The target was a DUF2914 domain-containing protein from Gallaecimonas.

Target sequence: MGLALPALAQDLQLARSLLCRDVVQREPAGIIEAEQLPAGVDKLVLFTEIKDGSGQKVHHRWYHNGELQADVALRIGADRWRTWSEKKVSPGQWRLEVLNDGGDLLYQRTLTLGPVESPSP

Starting minibinder sequence: QNLDYLEVTVRDVKTGKEVTVKVPVKSSQLVPDYEYAPAMNTVEDENGKLYDLLVTRYSKTGEFEVEAVSGDYKVVKSKYFKQ

Computed backbone of the complex, before any changes:
């Protein structure tokens, strides 16, 4: 029962998937591990590194408060491939997804972007 | 320091109105070609409306392709300005 074999992620490996503030010389900078960010953050980057996916695509989906804002189809050009999407963001709940061409979910991240609650001393 | 940019004309699907926005070219898109990294950018017109545009550089030709990643508008044309 090898149906839909080209849609399987067997040849494509998601080596890295992370949220960051910027990309400098094709590497993520300002890596974000927190689940909550202050409202002053107005740009986010979804960075992915794909192995063994040449000729395929990876999809980045950006949801804001449950509504799809962007569905970005990113071509993979080599056996080691770094690619990313960046988006201006506003407060609320963000969900980020990475999928292969077959629609299989490879990565999901949710975070809340909200007002700054504690002023600096 | 890369100052290259694209001028991209987008058309609102509902109104048919067109605007041209300036999209910076990422320095990562200009390096030689063992990896290819298209970048989605959010850019703003003079009225504060945001556009999410996927910019792809084809390394063999050096040409750019620009796509809208939202159904609310479409790309009509683009032009690359090398600094």

Every structure and every effect on binding described here was predicted by computation, not measured.

Once E35W was made, the binder was predicted to grip the target more loosely than the parent sequence did. Binder Glu35, in a loop, had formed salt bridges with target Arg80 and Arg82 and rested against Trp81. The mutant could not be placed reliably, so its contacts were unknown. The bulky indole may have been hard to accommodate there.

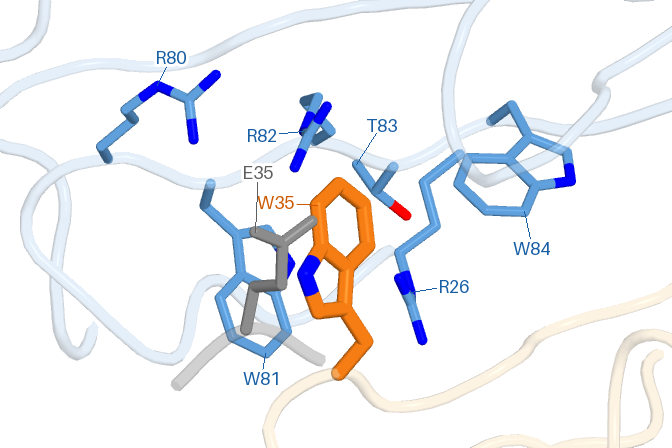
E35W near target Arg80, Trp81 and Arg82, with the old side chain gray, the new one orange and target residues blue. These views use one predicted model apiece and draw its polar contacts as dashes; a bond that most other predictions lack is treated as absent in the text.

E44L/L54A weakened predicted binding. Binder Glu44, on strand 3, had paired with target Lys88, while Leu54, on strand 4, had lain against target Val72. No dependable complex emerged. Leucine cannot form a salt bridge and alanine covers less hydrophobic surface, so either edit could have been responsible.

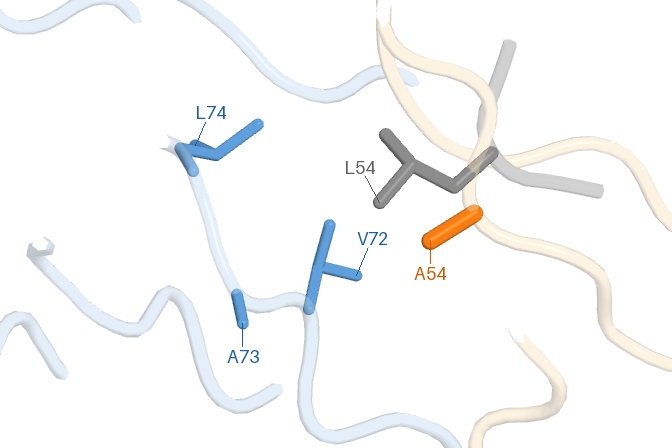
L54A beside target Val72, Ala73 and Leu74.

With L54F/E65G, the binder was expected to bind less tightly. The edits put a larger ring where binder Leu54 had met target Val72 and removed the salt bridge from Glu65, on strand 5, to target Arg75. The mutant's position was uncertain. Crowding, the lost charge or a strand loosened by glycine were all plausible causes.

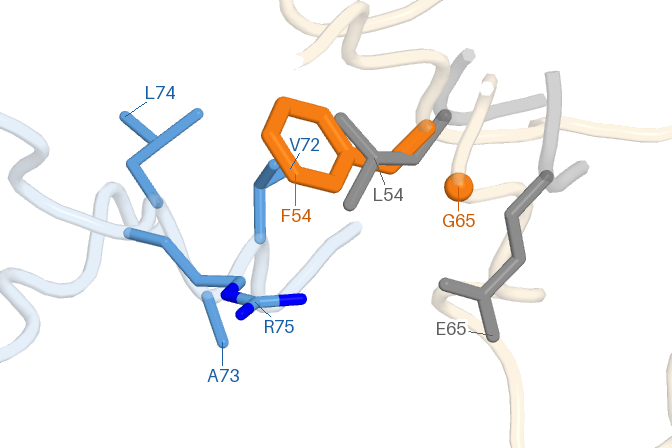
L54F/E65G with target Val72, Leu74 and Arg75.

Once Y36F was made, the modelled grip was far tighter than that of the parent sequence. Binder Tyr36, on strand 3, had contacted target Trp81 through packing and a backbone hydrogen bond. Phe36 lost that bond but nestled against Arg75 and Gly77 as well as Trp81, suggesting that the ring seated better without its hydroxyl. Binder Tyr34 gained contacts with target Arg26 and Trp81, while Glu35 gave up its salt bridges. This mutant became the parent sequence.

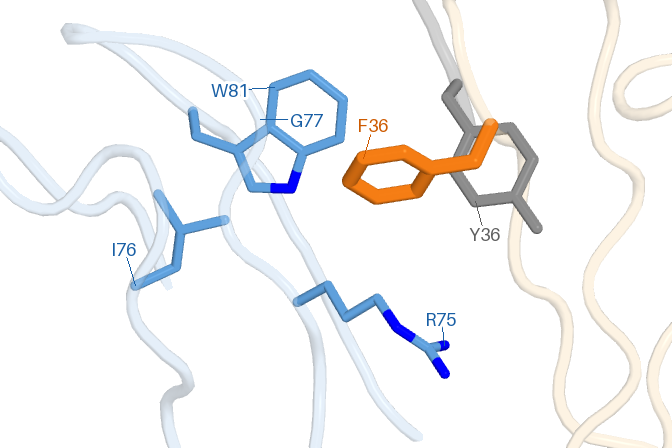
Y36F among target Arg75, Gly77 and Trp81, with the earlier binder superposed on the mutant's pose.

K26R/L50F/L54E greatly weakened computed binding. Binder loop residue Lys26 had paired with target Glu86, Leu50 had grazed target Lys88, and Leu54 had leaned on target Val72 and Leu74. No trustworthy arrangement was found. A carboxylate against that hydrophobic pair seemed the likeliest problem, although the edits were not separated.

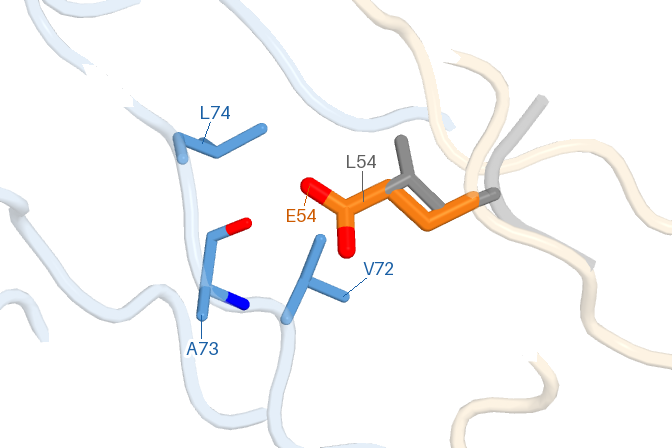
L54E facing target Val72, Ala73 and Leu74.

With P38N/N41R, the binder was expected to bind more tightly. On strand 3, binder Pro38 had only brushed target Thr83, and Asn41 had lacked a steady partner. Asn38 hydrogen-bonded to Thr83 and the backbone of target Arg75, and Arg41 formed a salt bridge with target Glu86. Replacing proline also frees a backbone NH, which probably suited pairing with a target strand.

The binder shifted, its Asp33 gaining a salt bridge to target Arg82 and its Lys26 leaving Glu86. Both edits were carried forward, their separate contributions unresolved.

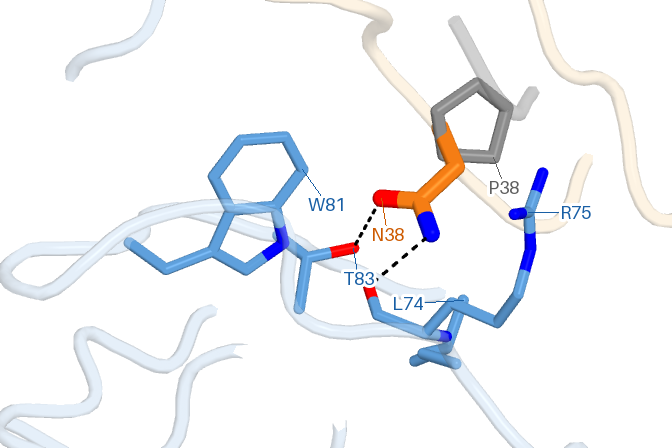
P38N with target Leu74, Arg75, Trp81 and Thr83.

Once Y34I/E65D was introduced, the predicted hold was looser than that of the parent sequence. Binder Tyr34, in a loop, had covered target Ala78 and Trp81, whereas Ile34 kept only Trp81. The shorter Asp65 lost the faint contact of Glu65 with target Arg75. Reduced reach at either position may have outweighed new backbone pairing between binder Thr42 and target Glu86.

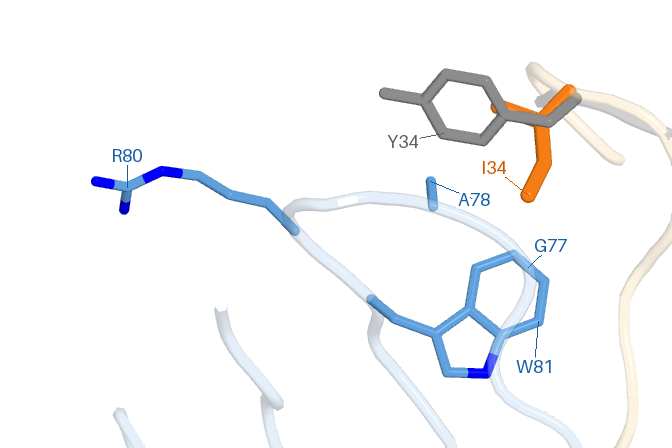
Y34I near target Ala78 and Trp81.

N38F/A39G/L54P sharply weakened predicted binding. Binder Asn38 had hydrogen-bonded to target Arg75 and Thr83, Ala39 had sat against target Trp84, and Leu54 against target Val72. The mutant had no well-defined placement. Phenylalanine lacks asparagine's hydrogen-bonding side chain, and glycine and proline both tend to destabilize strands, so all three edits were suspect.

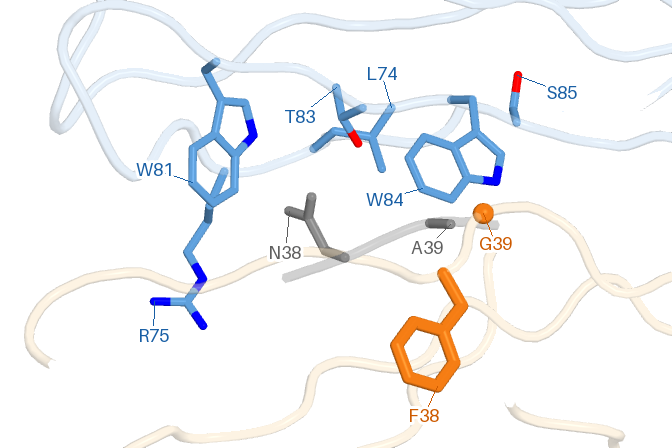
N38F/A39G superposed on the parent's pose, beside target Arg75, Thr83 and Trp84.

With R41H, the binder was expected to bind about as tightly as before. Binder Arg41 had packed and formed a salt bridge with target Glu86, which His41 scarcely reached, while binder Thr42 gained backbone pairing with Glu86. The salt bridge therefore looked dispensable, or was offset by that pairing. Arg41 was retained.

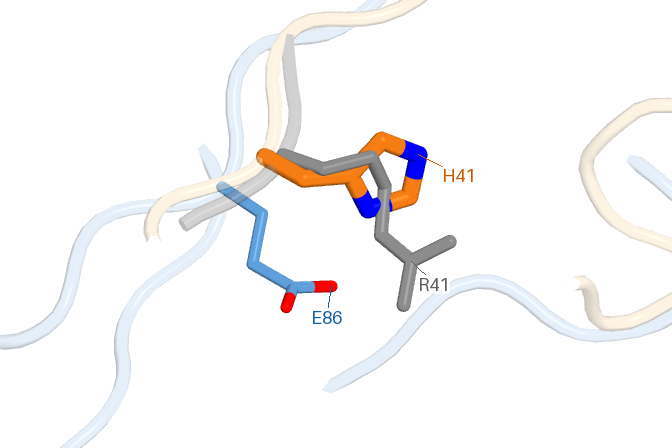
R41H next to target Glu86.

Once F36L/R41E was made, the binder was predicted to hold the target far more loosely than the parent sequence did. Binder Leu36 kept target Arg75 and Trp81 but lost Gly77. Glu41 replaced the salt bridge to target Glu86 with a glancing contact between like charges. Binder Lys26 regained Glu86, but Asp33 lost target Arg82 and Leu54 lost target Val72. Since histidine had been tolerated at 41, the missing ring or the added negative charge seemed likelier causes than the lost arginine alone.

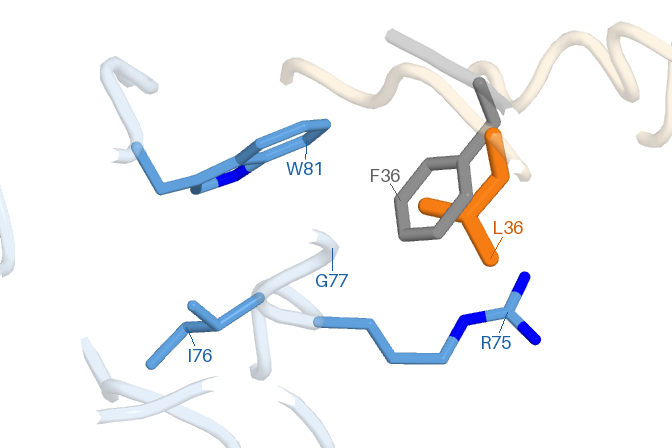
F36L among target Arg75, Gly77 and Trp81.

A39E/D52S weakened modelled binding by a wide margin. Binder Ala39 had rested on target Trp84, and Asp52, on strand 4, had formed a salt bridge with target Lys87. The mutant's docking was unresolved. A larger, charged residue may have fitted poorly against the indole, and serine could not supply the charge that had complemented the lysine.

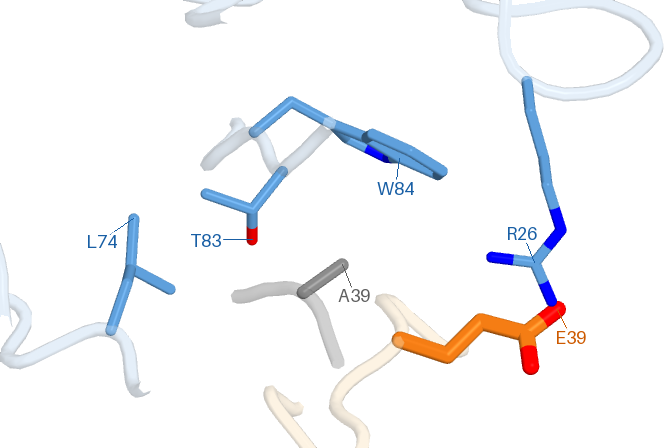
A39E near target Arg26, Thr83 and Trp84.

With D52Q/E65N, the binder was expected to bind much less tightly. Both edits exchanged an acid for a neutral amide, and no reliable complex was obtained. Binder Asp52 had been paired with target Lys87, whereas Glu65 had only skimmed target Arg75. Together with the previous mutant, this pointed toward a need for the Asp52 charge, without isolating it.

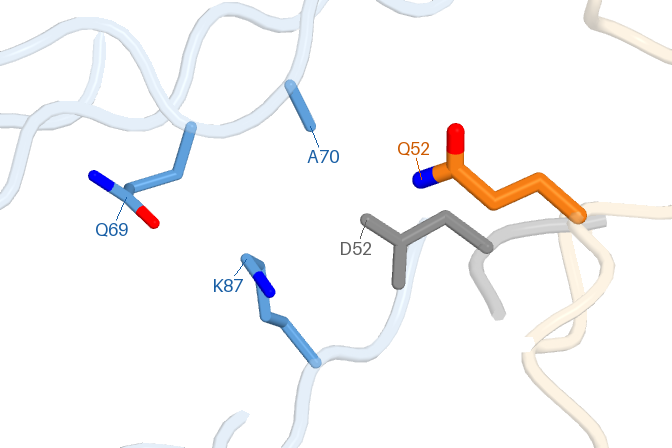
D52Q with target Gln69, Ala70 and Lys87.

Once V31A/M40I/R41Y was in place, the computed grip was far looser than that of the parent sequence. Binder Val31 had made a backbone hydrogen bond to target Arg26, and Arg41 had paired with target Glu86. Binder Met40 had packed against target Ala70, Val72 and Ser85 while its backbone bonded to Trp84 and Glu86. Disturbing this central strand residue could have been costly, but without a credible pose the cause stayed open.

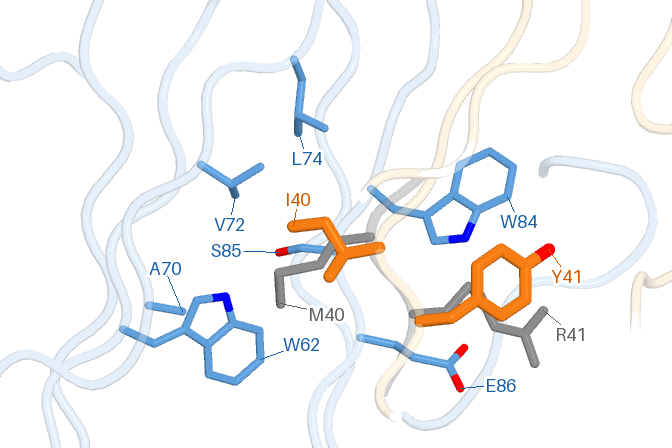
M40I/R41Y with target Ala70, Val72, Trp84, Ser85 and Glu86.

F36L/A37E/E65R strongly weakened predicted binding. Binder Leu36 kept target Trp81 and gained a backbone hydrogen bond to Arg26, but lost Arg75 and Gly77. Ala37 had lightly touched target Trp81, and Glu37 made only marginal contact with Arg26 and Trp84. Binder Arg65 brought a like charge close to target Arg75, and Asp33 lost its salt bridges to target Arg26 and Arg82. Poorer packing and charge repulsion probably both contributed.

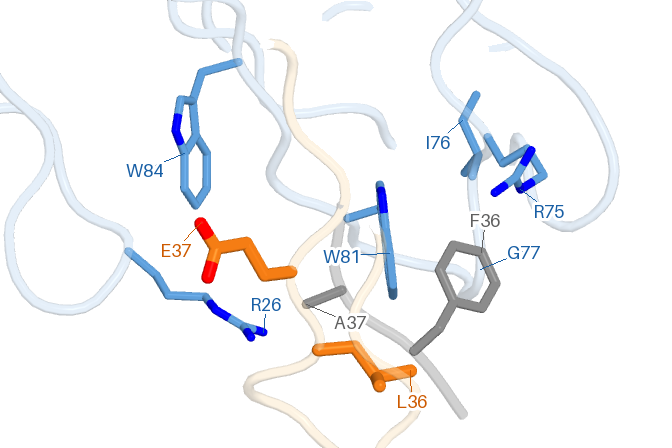
F36L/A37E with target Arg26, Arg75, Gly77, Trp81 and Trp84.

With Q29V/L54K/Y58K, the binder was expected to bind far less tightly. Binder Gln29 had grazed target Val23 and Trp84, Leu54 had contacted target Val72, and Tyr58, on strand 4, had hydrogen-bonded to target Arg75. The mutant could not be positioned with any certainty. Lysines beside a hydrophobic patch and an arginine were plausibly unwelcome.

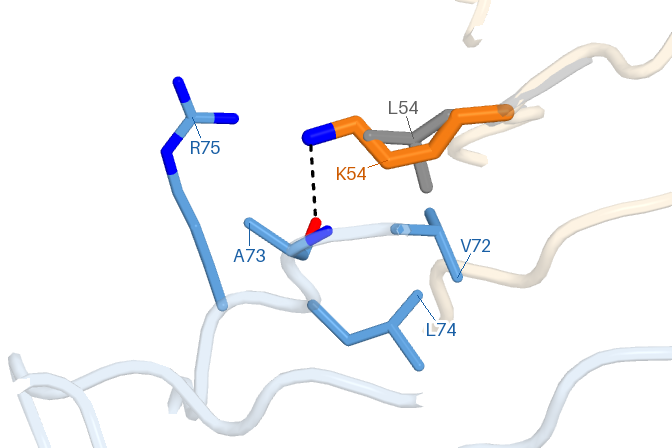
L54K facing target Val72, Leu74 and Arg75.

Once Q29F/E35P/T42Q was made, the binder was predicted to grip more tightly than the parent sequence did. Binder Phe29 only brushed target Trp84. Pro35 settled against target Gly77 and Trp81, where Glu35 had no longer held a steady contact, and may also have stiffened the loop. Gln42 kept the packing of Thr42 against target Lys87 but hydrogen-bonded to the backbone of Lys88 instead of Glu86.

Binder Ser27 and Ser28 gained hydrogen bonds to the backbone of target Gln25, although Leu54 lost target Val72 and Lys26 came near the like charge of target Lys43. No edit could be credited alone, and all three entered the parent sequence.

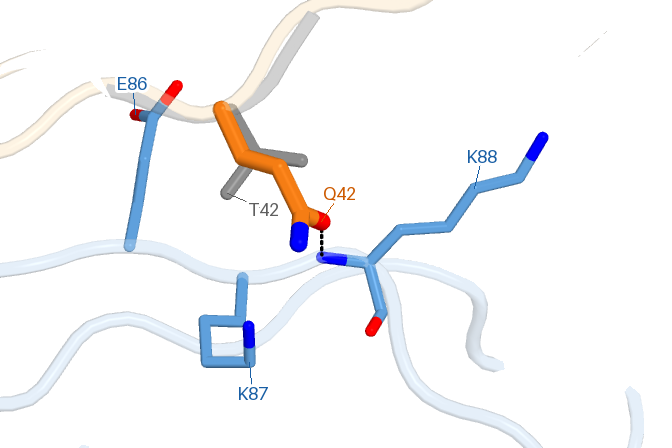
T42Q alongside target Glu86, Lys87 and Lys88.

S27Y/T56Q/Y58K weakened computed binding. Binder Tyr27 bonded to target Gln25 through its backbone, where Ser27 had used its side chain. Gln56, like Thr56, hardly reached target Arg75, and Lys58 lost the hydrogen bond from Tyr58 to that arginine. Binder Lys26 also lost a salt bridge to target Asp22. These losses may have outweighed new loop contacts with target Arg26 and Trp84.

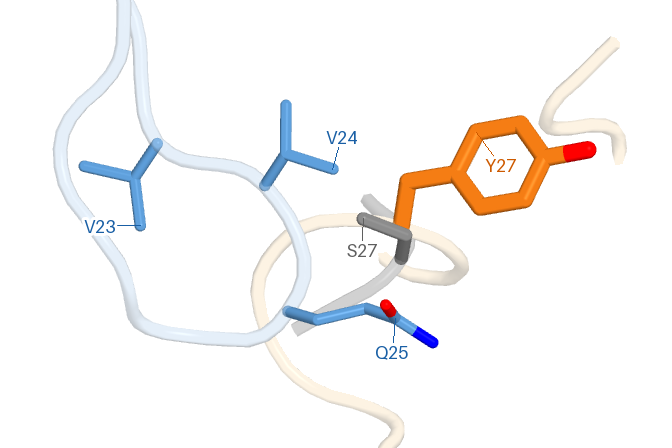
S27Y near target Val23, Val24 and Gln25.

With M40I alone, the binder was expected to bind much less tightly. Binder Ile40 preserved the backbone bonds to target Trp84 and Glu86 and the packing against Val72 and Ser85, exchanging Lys87 for Leu74. Binder Asp33 lost its salt bridge to target Arg82. These modest changes did not fully explain so large a drop, though a β-branched side chain may have fitted worse than flexible methionine. This edit could also have accounted for the earlier V31A/M40I/R41Y result.

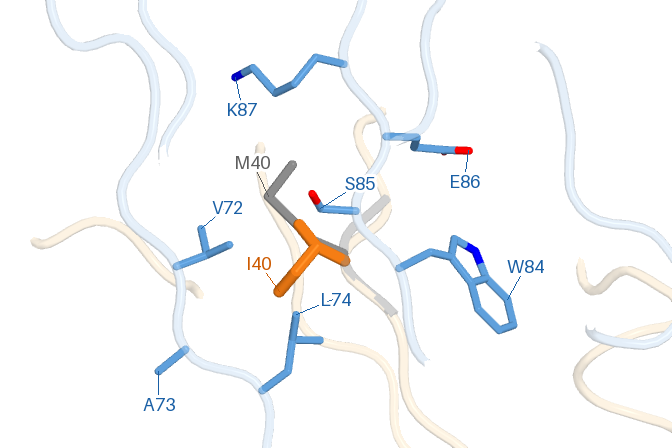
M40I with target Val72, Leu74, Ser85 and Lys87.

Once Y34F was made, the predicted grip was about as tight as that of the parent sequence. Binder Tyr34 and Phe34 both made only light contact with target Ala78 and Trp81, so the hydroxyl appeared to matter little. The edit was not carried forward.

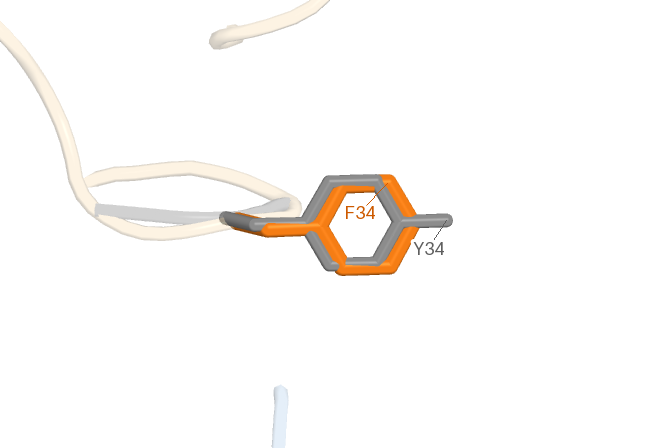
Y34F in the binder loop, with no target residue close enough to be drawn.

The best design overall carried Q29F/E35P/Y36F/P38N/N41R/T42Q. It had a confidently modelled interface and was predicted to bind far more tightly than the starting binder.

Final sequence: QNLDYLEVTVRDVKTGKEVTVKVPVKSSFLVPDYPFANAMRQVEDENGKLYDLLVTRYSKTGEFEVEAVSGDYKVVKSKYFKQ

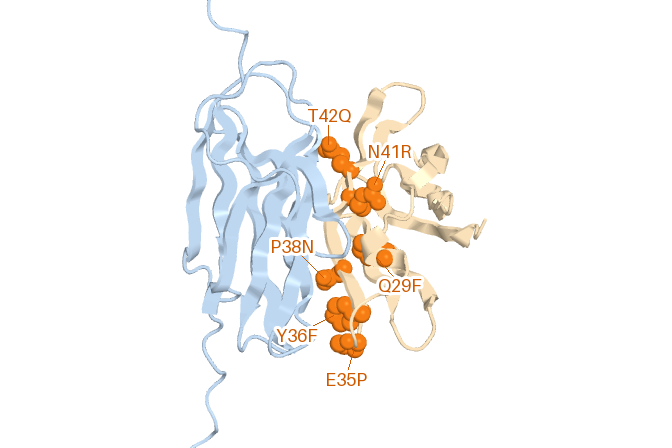
The whole final complex, with the target pale blue, the binder pale orange and side chains that differ from the start as orange spheres.

The predictions favored a binder whose strand 3 paired with the target backbone around Thr83 to Glu86. The clearest side-chain preferences, each shown by a single edit, were binder Phe36 over tyrosine against target Arg75, Gly77 and Trp81, and binder Met40 over isoleucine against target Val72, Ser85 and Lys87. Combined edits supported a hydrogen-bonding Asn38, a small Ala39 against target Trp84, a compact Pro35 against target Trp81, and Gln42 reaching the backbone of target Lys88.

Around that strand, the favored design answered the target's positive charges with acids: binder Asp33 for Arg26 and Arg82, Glu44 for Lys88, and Asp52 for Lys87. Binder Tyr58 hydrogen-bonded to target Arg75, and Ser27 and Ser28 to the backbone of target Gln25. There was latitude for histidine at binder position 41 and phenylalanine at 34.

The predictions argued against tryptophan at binder position 35 and isoleucine at 40. On evidence from combined edits only, they also discouraged shrinking Phe36, neutralizing Asp52, replacing Leu54, placing an acid opposite target Glu86, and adding positive charge near target Arg75.